Interviewer: The target is bacterial 7-cyano-7-deazaguanine synthase: MKGVCLLSGGLDSTVNLAYARREMEIVLCLTADYGQLAARREIEAAQRLARHYNIPHRVVRLPFLARLDTSALTGRRDLPSLEMDELDDHARATETARAVWVPNRNGLLINVAACYAETLGAGRIVVGFNREEAATFPDNSAAFLDAVNRALACSTHNRVQVVSYTLRLTKEDIVRLGNRLGVPWAFVWSCYRGEKEPCGHCESCRRLQRAFLQAKGEDDAHLLS

The starting minibinder is: MRDRAEIDWDVGYIKFTSRHLIRRHNDPKREILIEILTRLANGESLKEIVSSLSKSELEDAYKAAKKIKKSFKEGSLVDELLEIIEENL

Designer: Every structure, gain, loss and tie here is a computed estimate, not a measurement.

Interviewer: What do the binder changes W9Y and Y13R together do to affinity?

Designer: They leave predicted affinity about the same, so the start remains our baseline. Tyr9 trades the target's Val175, Ala215 and Lys216 for Trp185. Arg13 leaves target Leu213 but hydrogen-bonds to the Phe212 backbone. New contacts elsewhere may help offset the losses.

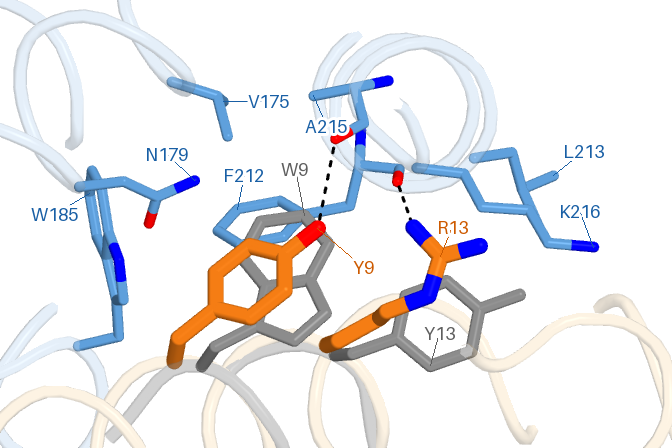
W9Y and Y13R near target Asn179, Trp185, Phe212 and Lys216, with old side chains gray, new ones orange and target residues blue. The close-ups each come from a single predicted structure, whose polar contacts are dashed; some don't hold up in repeat predictions, and the text doesn't count them.

Interviewer: Is the effect of D8P positive, negative or null?

Designer: Negative, in the prediction. Asp8, in the binder's first helix, only grazes target Val183 and Trp185, yet the variant cannot be placed reliably. Proline lacks the backbone hydrogen a helix needs, so it may distort this one.

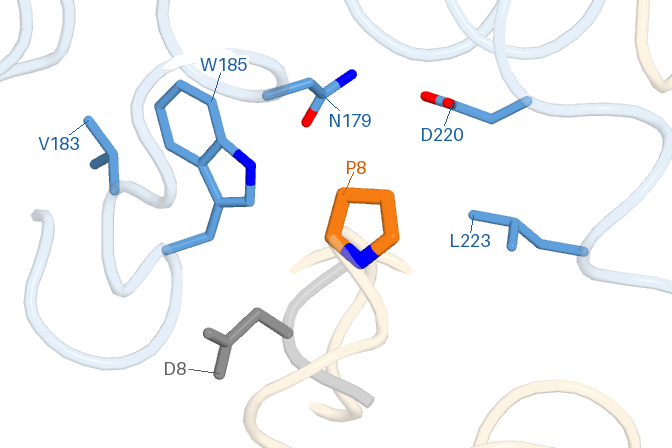
D8P with target Asn179, Val183 and Trp185.

Interviewer: Would you keep or drop Y13R with F16Y?

Designer: Drop it; predicted binding suffers. In the baseline, binder Tyr13 rests against target Phe212, Leu213 and Lys216, and binder Phe16 nestles among Trp185, Val188, Leu208 and Phe212. The variant has no dependable bound structure. Burying a hydroxyl in that oily patch could be costly, but F16Y is not isolated here.

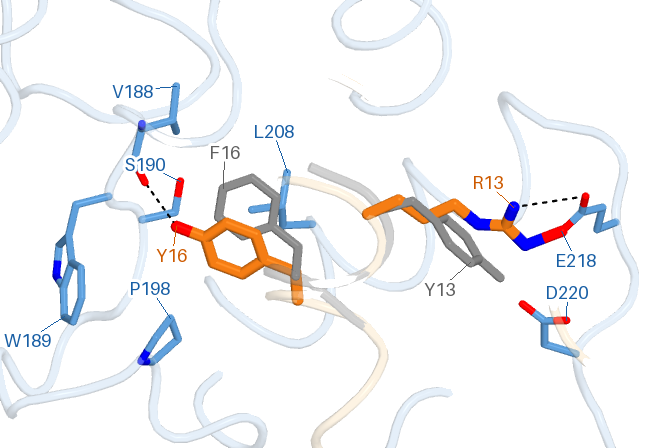
F16Y and Y13R with target Val188, Trp189, Leu208 and Asp220.

Interviewer: Is A5I a gain, a loss or neutral for binding?

Designer: Neutral, as modelled, so the baseline stays. Binder Ala5 skims target Asn179, and isoleucine adds only a brush with Gly182, probably too little to matter.

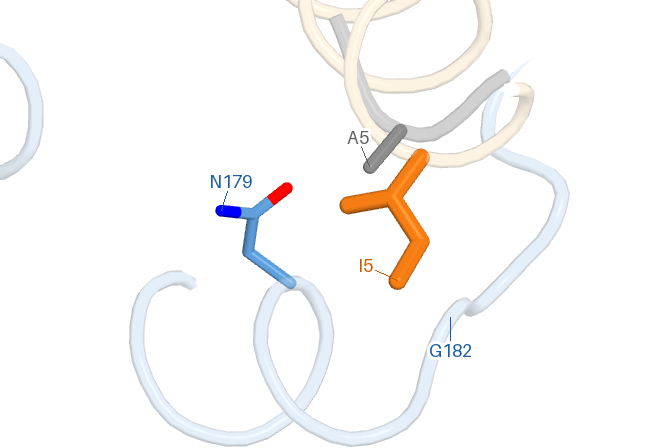
A5I beside target Asn179 and Gly182.

Interviewer: What happens to affinity with R19H and N42E?

Designer: It is predicted to rise, making this the baseline. On the binder's second helix, Asn42 hardly reaches target Arg48 and Phe187, whereas Glu42 forms a salt bridge with the first and lies against the second. Binder His19 contacts target Pro198 and Gly200 but lacks arginine's hydrogen bonds to that loop's backbone. The new charge pair is a plausible cause, though neither change can take sole credit.

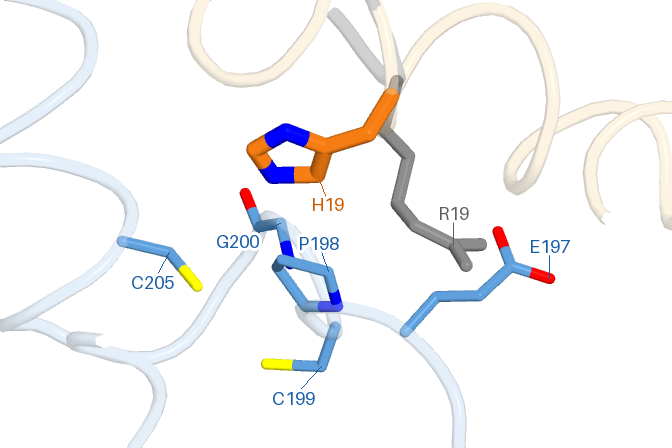
R19H near target Pro198, Cys199 and Gly200.

Interviewer: Does S71Y have a positive, negative or null effect?

Designer: A positive one on computed affinity, and it joins the baseline. Ser71, in the binder's fourth helix, touches target Leu223. Tyrosine keeps that contact, and its backbone hydrogen-bonds to target Lys216. The ring may seat this helix better, although contacts also come and go elsewhere.

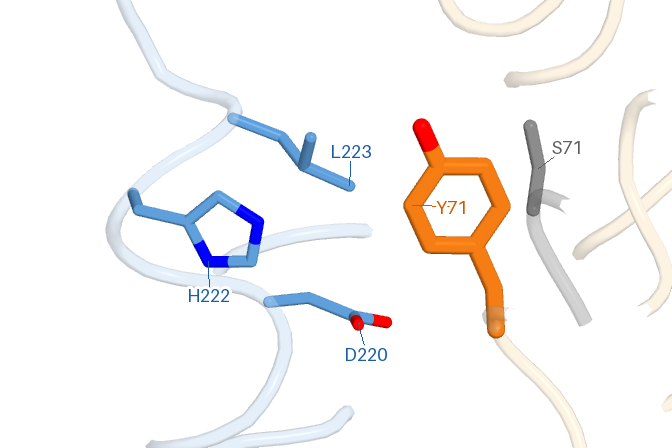
S71Y with target Asp220, His222 and Leu223.

Interviewer: Do W9Y and K15Y, made together, stay or go?

Designer: They go; predicted binding suffers badly, and no trustworthy complex emerges. Binder Trp9 covers a patch around target Phe212, while binder Lys15 hydrogen-bonds to the backbone of target Ala186 and Val188. Since W9Y is tolerated alongside Y13R, I suspect the lost lysine, but this pair cannot settle it.

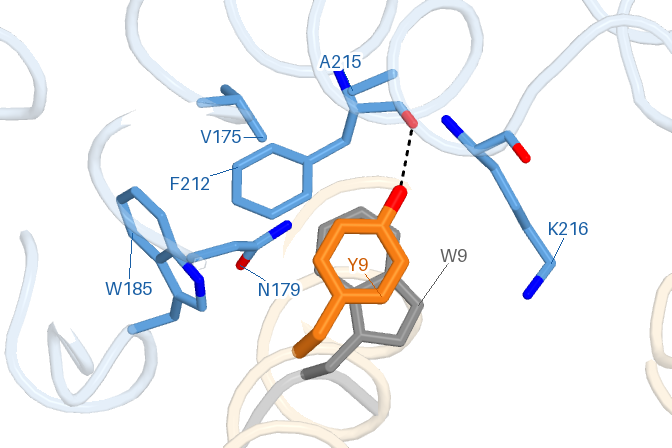
W9Y among target Val175, Phe212, Ala215 and Lys216.

Interviewer: Label V11A as gain, loss or neutral.

Designer: A predicted gain, and it carries forward. Binder Val11 presses on target Ala186, which alanine only brushes. Binder Lys15 now settles against Ala186, and binder Arg30 forms a salt bridge with target Glu197. The smaller side chain may let its neighbours fit more closely.

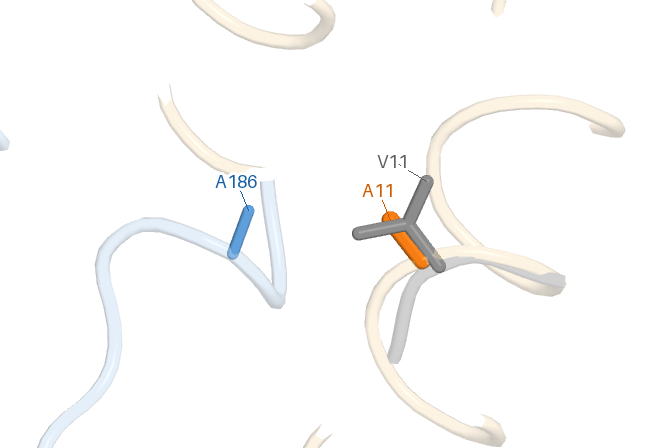
V11A beside target Ala186.

Interviewer: What does K15L do to affinity?

Designer: It sharply reduces the expected affinity and leaves the binding arrangement uncertain. Leucine's side chain cannot donate the hydrogen bonds that lysine makes to the target backbone at Ala186 and Val188, which likely contributes.

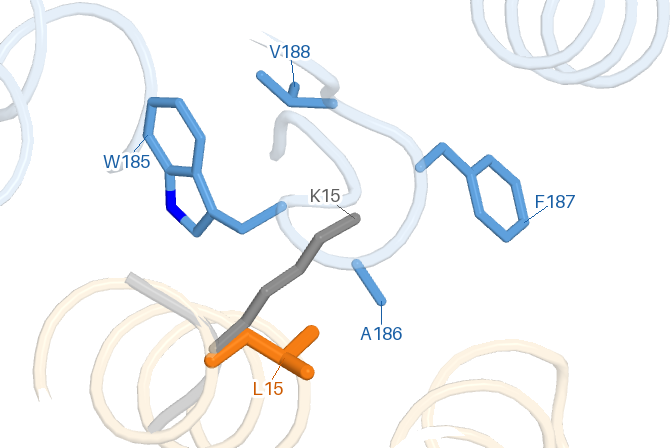
K15L with target Ala186, Phe187 and Val188.

Interviewer: And K15R: positive, negative or null?

Designer: Strongly negative, by prediction. Arginine keeps the charge, the contact with target Ala186 and the bond to Val188, but loses the bond to Ala186's backbone. Charge alone appears insufficient; lysine's compact tip may fit where arginine's broad, flat one does not.

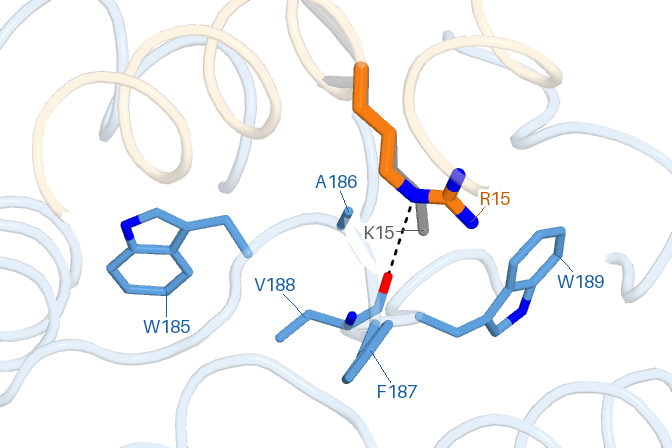
K15R with target Ala186, Val188 and Trp189.

Interviewer: Would you keep W9F or drop it?

Designer: Keep it in the baseline; modelled binding improves. Phenylalanine retains tryptophan's contacts with target Phe212, Ala215 and Lys216, and exchanges Val175 for Asn179. A smaller, wholly nonpolar ring may suit this space between helices, though the contacts alone don't show why.

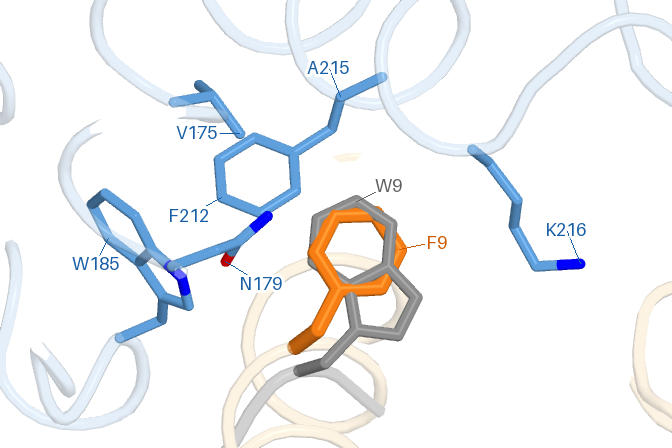
W9F among target Val175, Asn179, Phe212, Ala215 and Lys216.

Interviewer: How would you label H20S with E42N: gain, loss or neutral?

Designer: A large predicted loss. Binder Ser20 keeps histidine's hydrogen bond to the target's Leu223 backbone but no longer reaches Met84. Binder Asn42 stays against target Phe187 but gives up the salt bridge to Arg48. Either could be responsible, and binder Thr17 and Ile34 lose contacts too.

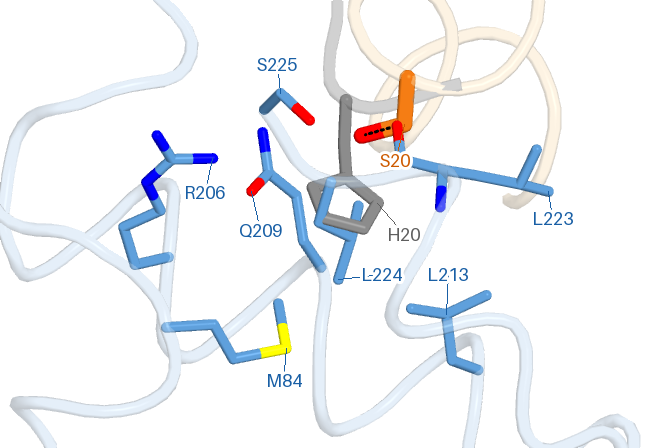
H20S near target Met84, Gln209 and Leu223.

Interviewer: How does affinity respond to R30Y?

Designer: It is computed to fall steeply. Arg30, on the binder's second helix, pairs with the negatively charged target Glu197. Neutral tyrosine cannot make that salt bridge, a likely explanation, although the variant's placement is too uncertain to inspect.

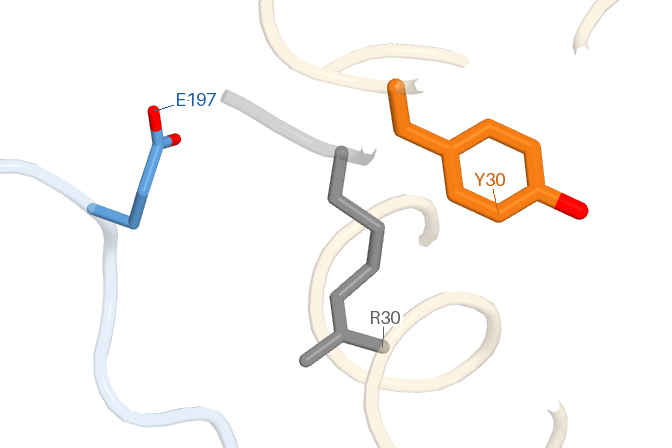
R30Y with target Glu197.

Interviewer: Is the combined effect of H19R and Y71F positive, negative or null?

Designer: Positive for predicted binding, and both enter the baseline. Restoring binder Arg19 gives up histidine's contacts with target His201, keeps the Cys199 backbone bond that histidine makes in this background, and adds a salt bridge to Glu197. Binder Phe71 meets target Lys216 and Leu223 as tyrosine does, so the hydroxyl seems dispensable. Both swaps at position 19 come with another change, so its own contribution remains unresolved.

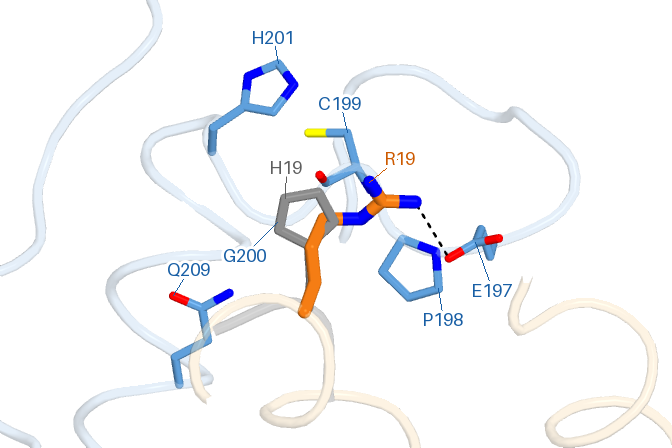
H19R near target Glu197, Cys199, Gly200 and His201.

Interviewer: Is A11G one to keep or drop?

Designer: Drop it; expected binding suffers greatly. Alanine's light touch on target Ala186 disappears, as do some contacts elsewhere. Glycine's flexibility may loosen the binder's first helix, which would explain why trimming valine helps but trimming further hurts.

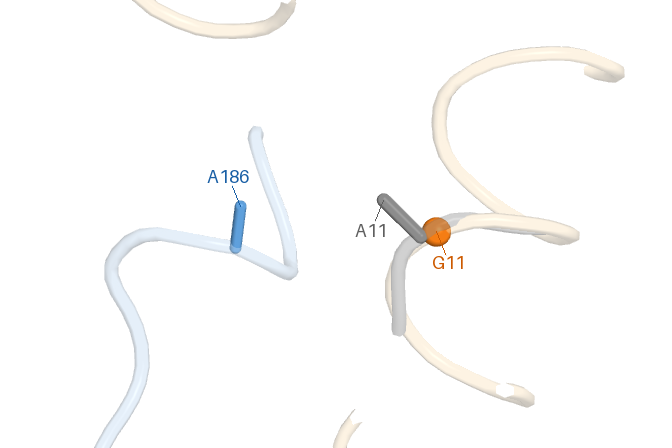
A11G beside target Ala186.

Interviewer: Gain, loss or neutral for T38Y?

Designer: A loss, as predicted. Binder Thr38 lies against target Arg48 and Phe187, and tyrosine also reaches Ala186. But binder Arg19 shifts from target Glu197 to Glu195 and releases Cys199, while binder His20 leaves target Met84. The bulky ring may nudge the interface out of position.

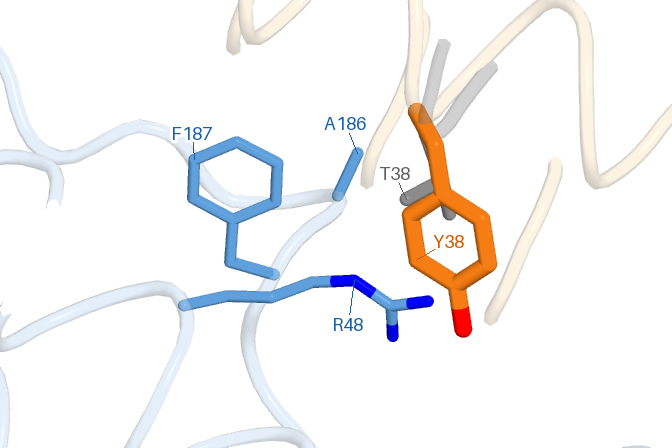
T38Y with target Arg48, Ala186 and Phe187.

Interviewer: Which design ranks best overall?

Designer: The baseline carrying W9F, V11A, N42E and S71F relative to the start. Its predicted binding is far better than the start's, and its interface is modelled with confidence.

Its sequence is: MRDRAEIDFDAGYIKFTSRHLIRRHNDPKREILIEILTRLAEGESLKEIVSSLSKSELEDAYKAAKKIKKFFKEGSLVDELLEIIEENL

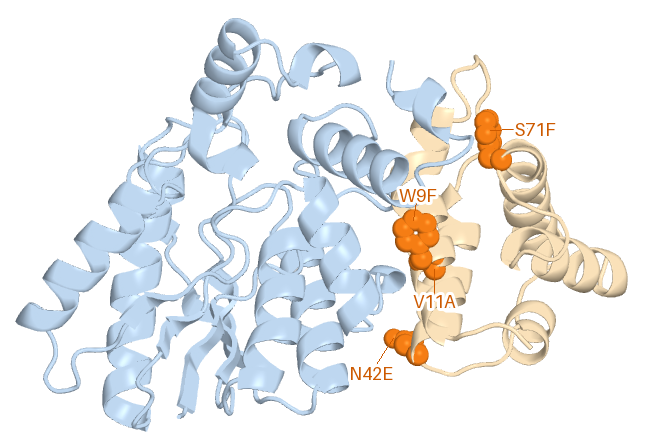
The final complex, with the target pale blue, the binder pale orange and side chains that differ from the start as orange spheres.

Interviewer: What does this target want from a binder?

Designer: The predictions favor a first helix that lays aromatic rings, Phe9, Tyr13 and Phe16, around target Phe212. They favor lysine specifically at 15, bonding to the target backbone at Ala186 and Val188, and a small, helix-friendly alanine at 11.

Around that core they favor complementary charges: binder Arg19 and Arg30 near target Glu197, and binder Glu42 opposite target Arg48. Binder His20 reaches target Met84, Arg206 and Leu223, and a ring at binder position 71 also rests on Leu223. The evidence for positions 13, 16, 19, 20 and 42 is less direct, since they only change in pairs.

They disfavor proline at 8, glycine at 11, leucine or arginine at 15, and tyrosine at 30 or 38. Here, a side chain that fits and preserves its neighbours' contacts appears to count for more than one that simply covers more surface.